Side-chain replacements in a nanobody designed against CG30010

The target was UPF0598 protein CG30010 from Drosophila melanogaster.

Target sequence: MLFLDDAKMKNFTSCFKEKDFLKFFFNRLRLNKTSRYESEFPYISLCGRERNFIRCDDTPVVFTEQLRKDDTEVLSYAHAGQVLTLPYEPHKLYMDPRNGRVYHPAAPQVGGIGLVRSKLAIELSQHFEFLAGEASPTHFQWNGERLELQNEWVNNTQRFPMNEDCK

Starting nanobody, numbered sequentially along the chain: QGQLVESGGGLVQPGGSLRLSCADAGDISTYAQMAWYRQAPGKERELVARIFDYLPNIYADFVKGRFTISRDNAKSTLYLQMNSLKPEDTAMYYCARWTRTPTAEVYWGQGTRVTVSA

Folding the sequences together gives this model.
């Protein structure tokens, strides 16, 4: 049994430099539904008969940069460039009003939500628009369009943050 | 619980400067975000600047580098430094804060008037 613990997600993902390993690891990453260590380790990554029990500061998927791929925009995660990407959905950017962290949809098997790392979140946040009285952004300026943000998807996600301010 | 009290408004000529203050009897370091809004007669209240714990400050497009939001936690005061003022900046200026709850309720000050005479 291998325990992965306590490293902040950016530090955790930047310690894995081999992209073939990162691809394998993230493709097998799942919510921990084994009835073993679920409260301590919300995630697992399967490696043959071995189970890597995983916890992280917020989400295991951390989006690190925005790229273009075949005339579409994608978000790359885990510092893996083109190897680990998901379609960019700017209308689904979510800023948590309690702490200002920014999130984007990720694969359902890992909770459906990923953190946008602070450097990328800073760049994106310049395009947020807040209507009067709203604690969260209501619109996002993207490619000359004023998109209405749709945050209902967040209600169907699972996160296990260690920081009380994120709960 | 605090009450937000704005001050520093007044009459100023185009090109002039003002510094708005928003004092709170409570501890503003507990607020994850605060903002300045403005409302001109016949218009809806609009964001001027927003300050966060985590994200960089956000400014409305019309600010164009002329205004700076800041806060001093020791004095429990939010500031808006306004430079290069234009007649279009004439409005009532309000500070705002939000509760750190899932509903994120907004609290407004009473406002301070800024008049930029042409």
């Amino acid at each position: 049994m291998l325990f992965l613990d306590d490293a902040k997600m950016k530090n955790f993902t930047s310690c894995f430099k081999e992209k073939d390993f990162l691809k394998f690891f993230f493709n097998r990453l799942r919510l921990n539904k084994t009835s073993r260590y679920e409260s301590e380790f919300p995630y697992i990554s399967l490696c043959g008969r071995e189970r890597n029990f995983i916890r992280c500061d917020d989400t295991p998927v951390v989006f690190t940069e925005q790229l273009r791929k075949d005339d579409t925009e994608v978000l790359s995660y885990a510092h893996a460039g083109q190897v680990l990407t998901l379609p960019y959905e700017p209308h689904k950017l979510y800023m948590d009003p309690r702490n200002g962290r920014v999130y984007h949809p990720a694969a359902p098997q890992v909770g459906g939500i990923g953190l946008v790392r602070s450097k990328l979140a800073i760049e994106l946040s310049q395009h947020f628009e807040f209507l009067a009285g709203e604690a969260s952004p209501t619109h996002f300026q993207w490619n000359g369009e004023r998109l209405e943000l749709q945050n209902e998807w967040v209600n169907n996600t699972q996160r296990f943050p260690m920081n009380e301010d994120c709960k | 619980q605090g009450q937000l009290v704005e001050s520093g408004g007044g009459l100023v000529q185009p090109g002039g400067s003002l510094r708005l203050s928003c004092a709170d009897a409570g501890d503003i370091s507990t607020y994850a975000q605060m903002a300045w809004y403005r409302q001109a007669p016949g218009k809806e209240r609009e964001l001027v600047a927003r300050i966060f714990d985590y994200l960089p400050n956000i400014y409305a497009d019309f600010v164009k580098g002329r205004f700076t939001i800041s806060r001093d936690n020791a004095k429990s005061t939010l500031y808006l430094q306004m430079n290069s003022l234009k007649p279009e900046d004439t409005a009532m200026y309000y500070c705002a804060r939000w509760t750190r709850t899932p509903t994120a309720e907004v609290y407004w000050g009473q406002g301070t008037r800024v008049t930029v005479s042409a």

All structures and binding outcomes described here were predicted by computer, and none was measured.

The first variant combined D53E in CDR2 with A104I in CDR3, and the calculation favored it over the starting design. D53 had made no lasting contact, whereas the longer E53 just reached target N99. A104 had only grazed target A135, whereas I104 lay against target P97 and R98. Both side chains thus extended toward the same target loop, though their contributions could not be separated here. This variant became the baseline.

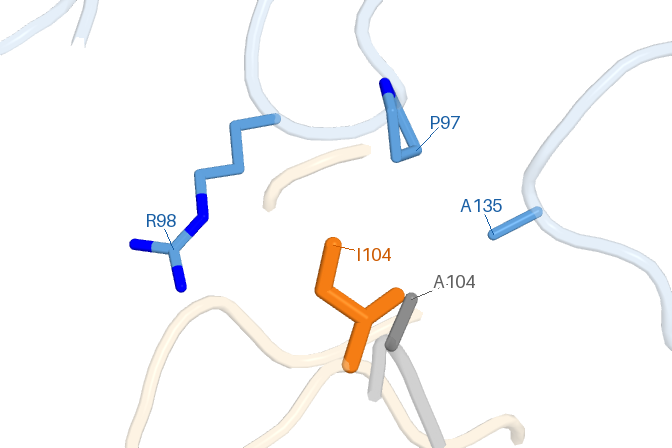
A104I beside target P97, R98 and A135, with the old side chain in gray, the new one in orange and target residues in blue. Each close-up shows one of several predicted models, with close polar atoms joined by dashes; a bond that most other predictions lack is treated as absent in the text.

The CDR2 replacement I58Y was predicted to be severely damaging. I58 had rested against target S125 and F130, and with tyrosine there the nanobody could no longer be placed reliably. A space suited to a branched aliphatic group may have been too tight for a long, rigid ring. I58 was retained.

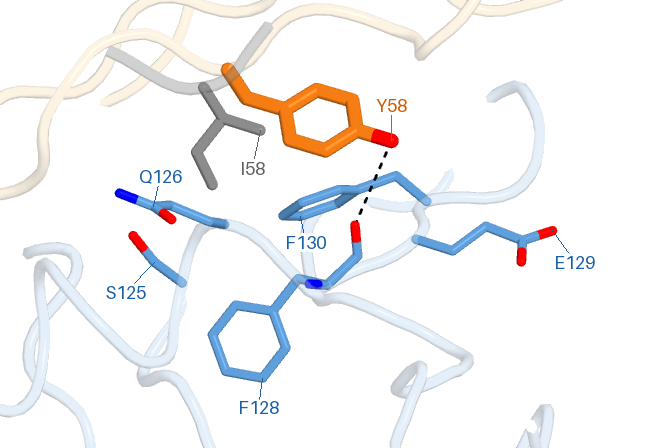
I58Y with target S125, Q126, F128, E129 and F130.

Pairing N57P in CDR2 with I104A in CDR3 was predicted to be tolerated. Neither asparagine nor proline at 57 held a contact with the target. A104 still met target P97 but gave up R98, against which binder R100 now settled, possibly in compensation. With no net gain, the baseline stood.

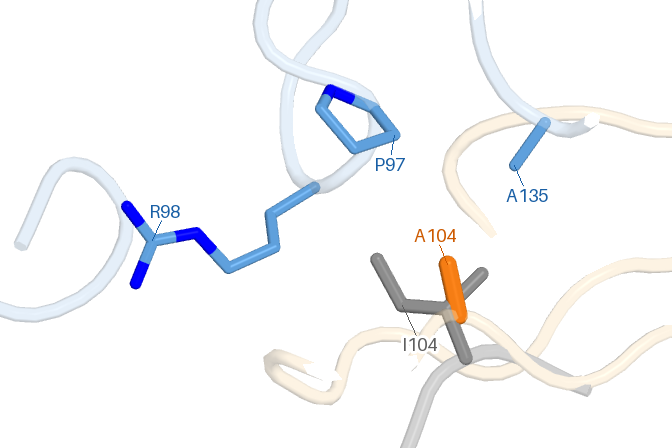
I104A with target P97, R98 and A135.

The double CDR2 replacement L55T and I58T was disfavored by the calculation. L55 had nestled among target M95, G100, A121 and S125; T55 left these for target N99, hydrogen bonding to its backbone. T58 kept target S125 but lost F130, and binder R100 lost its hydrogen bond to the backbone of target R98. The new polar contact apparently did not repay these losses, although neither threonine could be blamed individually. Both were discarded.

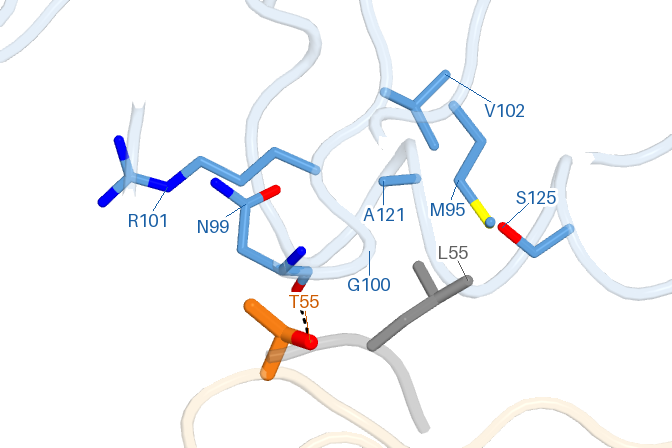
L55T among target M95, N99, G100, A121 and S125.

A variant carrying E53D and P56L, both in CDR2, was slightly disfavored. Leucine preserved proline's contact with target I122 and added Q126 on the same helix, while the shorter aspartate no longer reached target N99. Elsewhere, some contacts formed and others lapsed, including the hydrogen bond from binder Q33 to the backbone of target P97. Either replacement could have caused the small setback, and neither was kept.

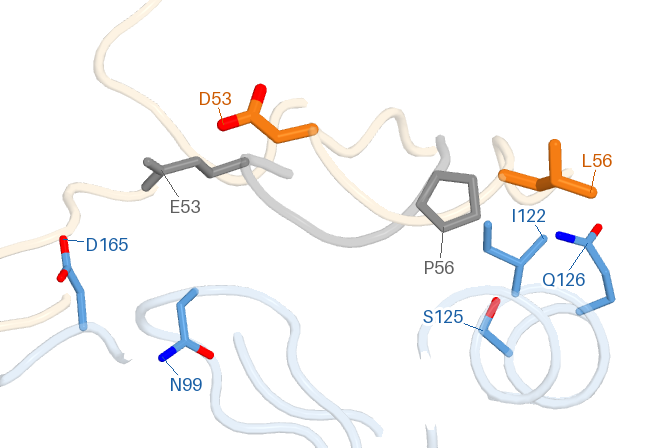
P56L and E53D with target N99, I122, S125, Q126 and D165.

T99E, in CDR3, was predicted to be neutral. Neither side chain engaged the target steadily, which probably explains why the added charge mattered little. A few other contacts shifted without evident cost, among them a lost hydrogen bond between binder W98 and the backbone of target G133. The baseline kept T99.

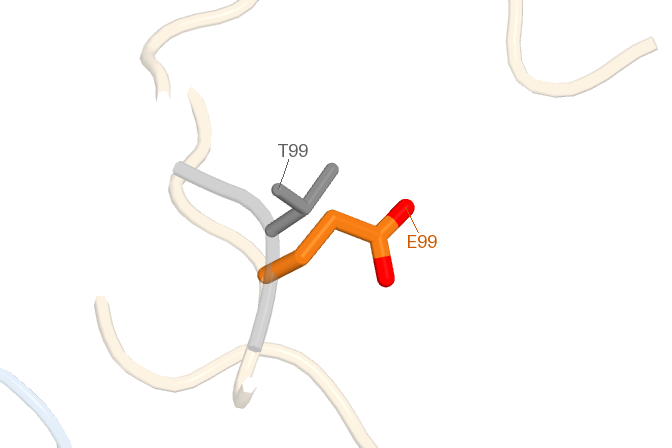
T99E, with no target residue near enough to be drawn.

The replacement F52V in CDR2 was predicted to be advantageous. Phenylalanine had spanned target M95 and F130, while valine touched only M95. Binder I104 gained target A135, and binder W108 lost target A132. These contacts did not themselves explain the improvement, but a compact nonpolar group may have covered the methionine with less crowding than the ring. V52 entered the baseline.

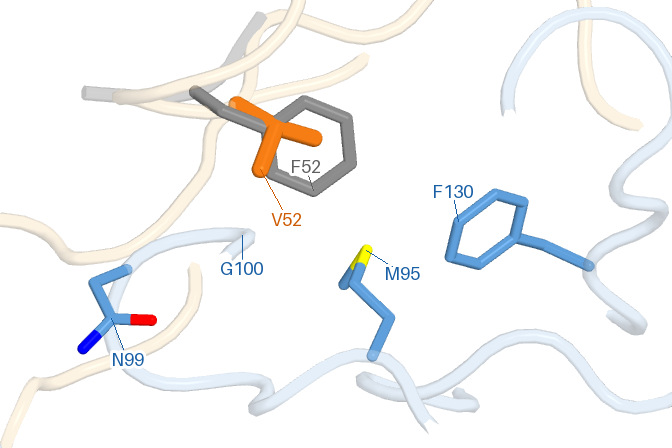
F52V with target M95, N99, G100 and F130.

R50A, also in CDR2, was strongly disfavored. The arginine had lain against target F130 and donated a hydrogen bond to the backbone of target E134. Alanine offers neither the reach nor the donor groups, and the variant had no dependable binding orientation. This suggested that R50 anchored the nanobody to that loop, and it stayed.

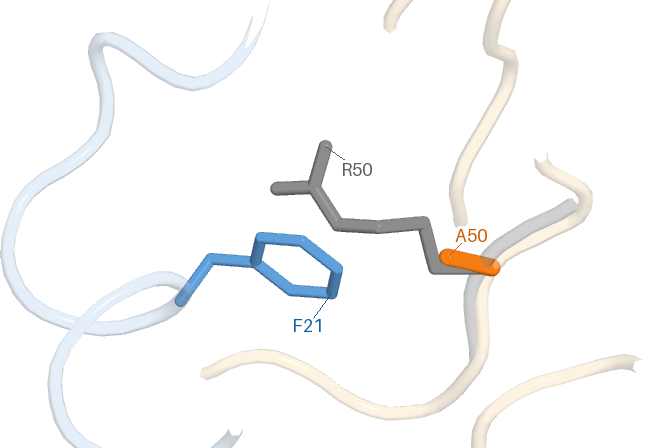
R50A, with the old binder superposed on the new pose and target F21 drawn.

In CDR1, Q33L was predicted to be highly damaging. The glutamine had hydrogen bonded to the backbones of target P97 and A135, bridging two loops far apart in sequence. Leucine is of similar size but its side chain cannot make such bonds, and the modelled complex became uncertain. The position appeared to need the polar amide, so Q33 remained.

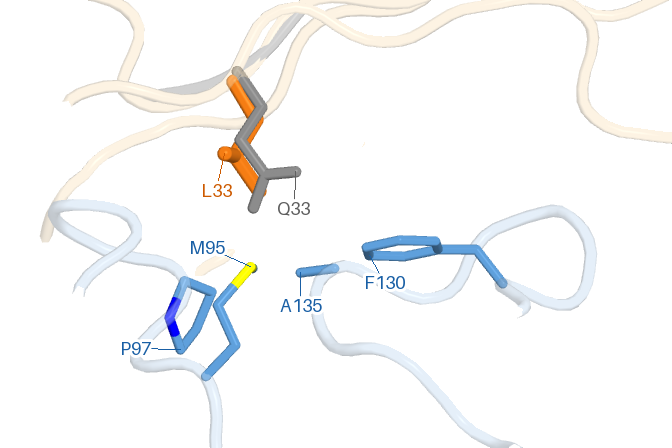
Q33L with target M95, P97, F130 and A135.

The CDR2 replacement N57T was tolerated in the calculation. Threonine, like asparagine and the earlier proline, found no persistent partner on the target, consistent with a side chain that contributed little to recognition. The baseline was unchanged.

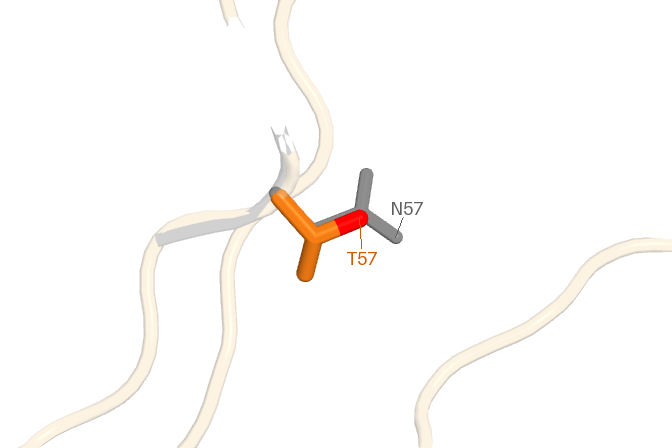
N57T, with no target residue close enough to show.

I104A, now made alone in CDR3, was predicted to make little difference. Isoleucine had covered target P97, R98 and A135; alanine kept only P97, and binder R100 again moved against target R98. Binder Y54 also lost its backbone hydrogen bond to target N99. Bulk at 104 therefore seemed dispensable, which pointed indirectly to D53E as the source of the first variant's gain, although that replacement was never tested alone. I104 stayed in the baseline.

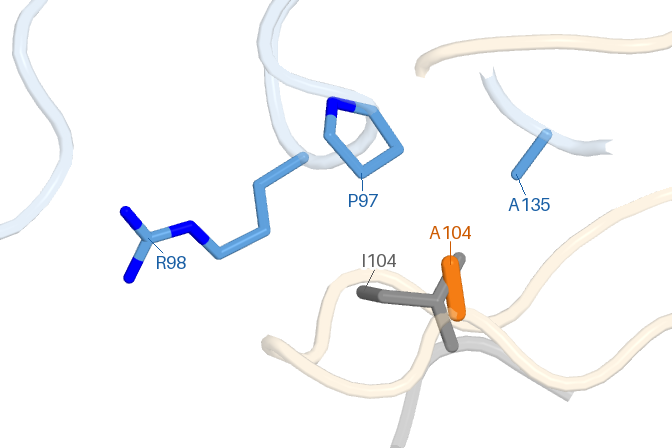
I104A beside target P97, R98 and A135.

Another CDR3 replacement, R100W, was heavily disfavored. Arginine had donated a hydrogen bond to the backbone of target R98. Tryptophan spread over target P97, R98 and A135 but did not make that bond, and binder A32, Y54 and W98 lost contacts while other residues gained some. A well-placed polar bond seemed to be worth more here than broad aromatic coverage. R100 was kept.

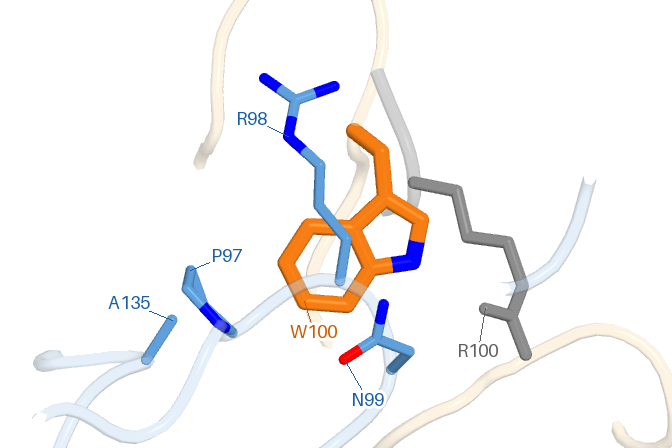
R100W with target P97, R98, N99 and A135.

V52T, in CDR2, was predicted to be very damaging. Threonine has nearly the shape of valine, with a hydroxyl in place of one methyl, yet it lost the contact with target M95 and formed no steady substitute. The likely cause was a polar group set against a nonpolar side chain. Taken with F52V, this suggested that the site preferred a residue both compact and hydrophobic, and valine remained.

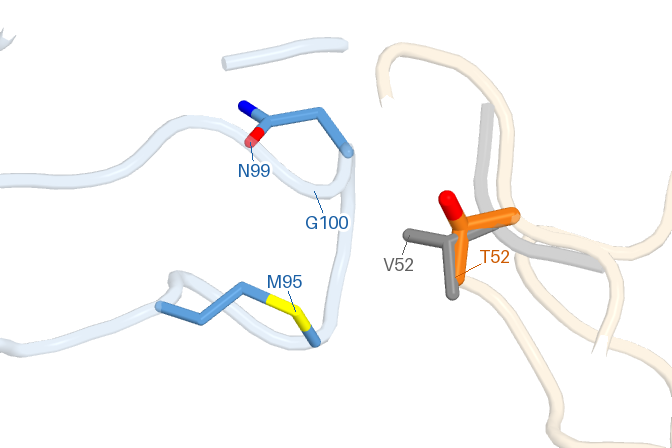
V52T with target M95, N99 and G100.

Combining Y54S in CDR2 with R100W in CDR3 gave a variant that the calculation strongly disfavored. Y54 had leaned on target N99 and R101 and shared a backbone-to-backbone hydrogen bond with N99, while R100 had bonded to the backbone of target R98. With both replaced, no trustworthy arrangement of the complex emerged. Because R100W had been so costly alone, the effect of the serine could not be judged. Neither was adopted.

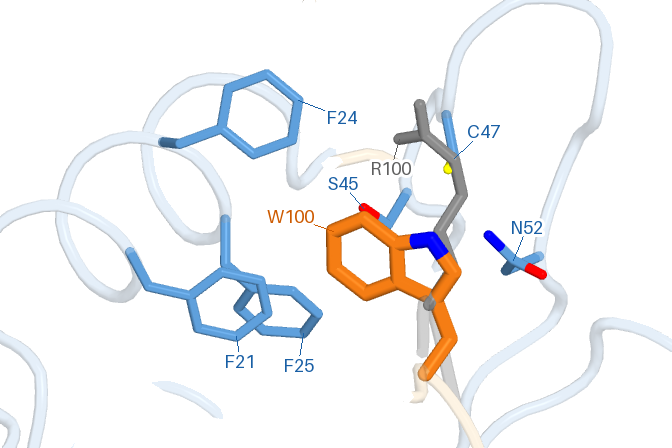
R100W, with the old binder overlaid on the new pose and target F21, F24, F25, S45, C47 and N52 drawn.

The CDR2 replacement L55H was predicted to do severe damage. Leucine had occupied the space between target M95 and G100, on strands, and A121 and S125, on a helix. With histidine, the nanobody's position on the target was left in doubt. A flat, polar ring probably suited this largely nonpolar recess poorly, a reading consistent with the earlier variant containing L55T. The baseline retained L55.

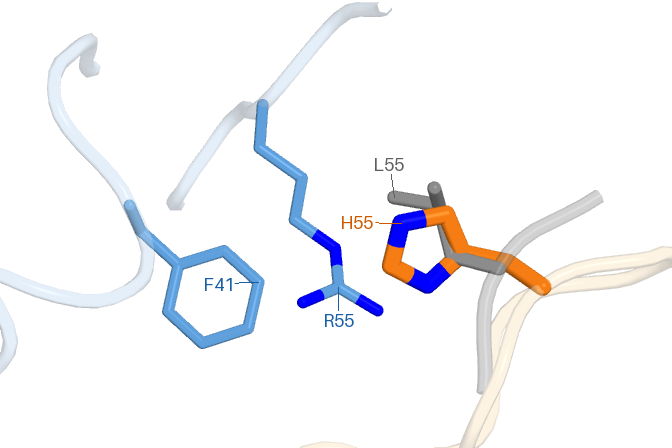
L55H, with the old binder superposed on the new pose and target F41 and R55 drawn.

At the neighboring CDR2 position, P56Q was favored by the calculation. Glutamine touched target I122 just as proline had, so its own contacts did not account for the gain. Binder L55, however, now reached I122 as well. Removing proline's backbone constraint may have helped the leucine settle against the helix, but the same contact had appeared in the slightly disfavored variant containing P56L, so this was at most a partial explanation. Q56 joined the baseline.

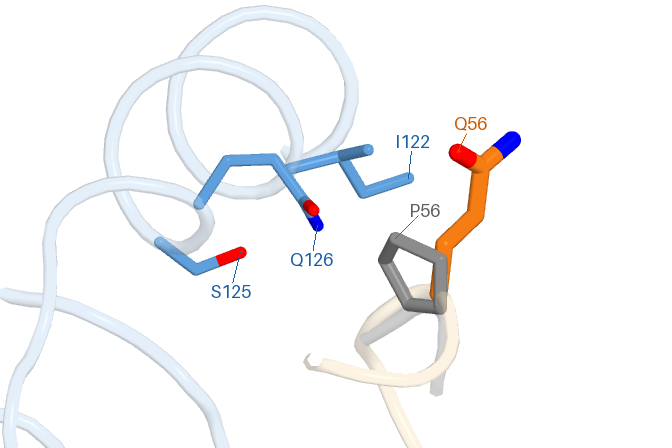
P56Q with target I122, S125 and Q126.

I104V, in CDR3, was predicted to be tolerated. Valine kept target P97 and exchanged R98 for A135, while binder L55 slipped away from target M95 and G100 without apparent penalty. Alanine, valine and isoleucine had now performed much alike at 104, suggesting a site with loose demands on size. The baseline did not change.

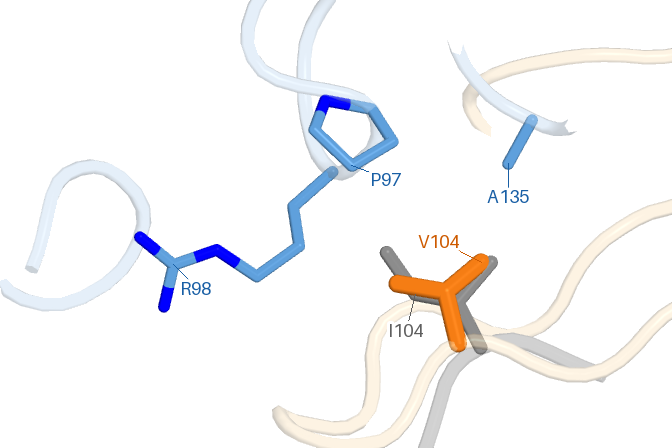
I104V with target P97, R98 and A135.

Q56F, in CDR2, was predicted to be damaging. Where glutamine had met only target I122, the ring also reached M95 and S125. At the same time, binder Y54 lost its contacts with target N99 and R101, including the backbone hydrogen bond. The bulky ring may have won its extra contacts by displacing the rest of CDR2. Q56 was retained.

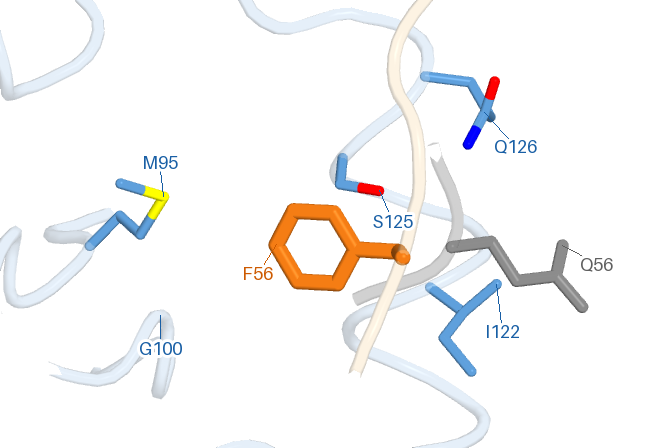
Q56F with target M95, G100, I122, S125 and Q126.

The best design overall was the baseline established by P56Q, which carried F52V, D53E, P56Q and A104I. Its predicted binding was far better than that of the starting nanobody, and its interface was modelled with confidence.

Final sequence: QGQLVESGGGLVQPGGSLRLSCADAGDISTYAQMAWYRQAPGKERELVARIVEYLQNIYADFVKGRFTISRDNAKSTLYLQMNSLKPEDTAMYYCARWTRTPTIEVYWGQGTRVTVSA

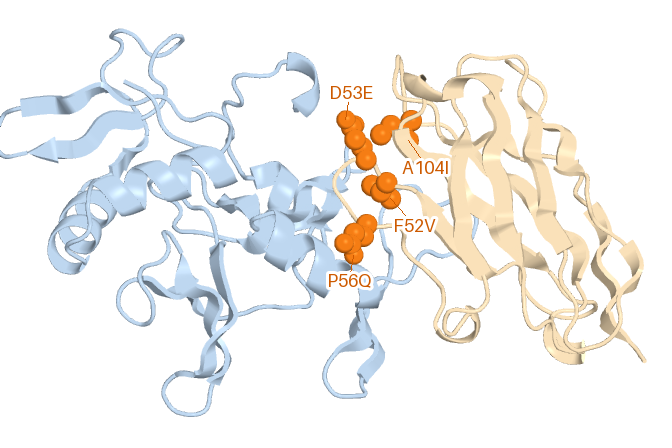
The whole final complex, with the target in pale blue, the binder in pale orange and the side chains that differ from the start as orange spheres.

The predictions favored a binder that hydrogen bonded to the exposed backbone of two target loops. Binder Q33 bridged target P97 and A135, binder R50 reached target E134 while lying against F130, and binder R100 held target R98. These positions appeared to need long side chains with hydrogen-bond donors at their tips, and the single replacement tried at each was strongly disfavored. Binder W98 and framework residues Y37, R45, L47 and W108 also lined the target loop from F130 to A135, but were never varied.

In CDR2, the calculation preferred aliphatic side chains of matched size: valine at 52 against target M95, leucine at 55 between the target's strands and helix, and isoleucine at 58 against target F130. Glutamine was the best residue tried at 56. Glutamate at 53 and tyrosine at 54 both met target N99, though neither was tested alone, and binder positions 57, 99 and 104 accepted the replacements tried. The changes to avoid were removal of the backbone-binding donors, polar groups at 52 or 55, and aromatic rings at 52, 56, 58 or 100, even where a ring touched more of the target.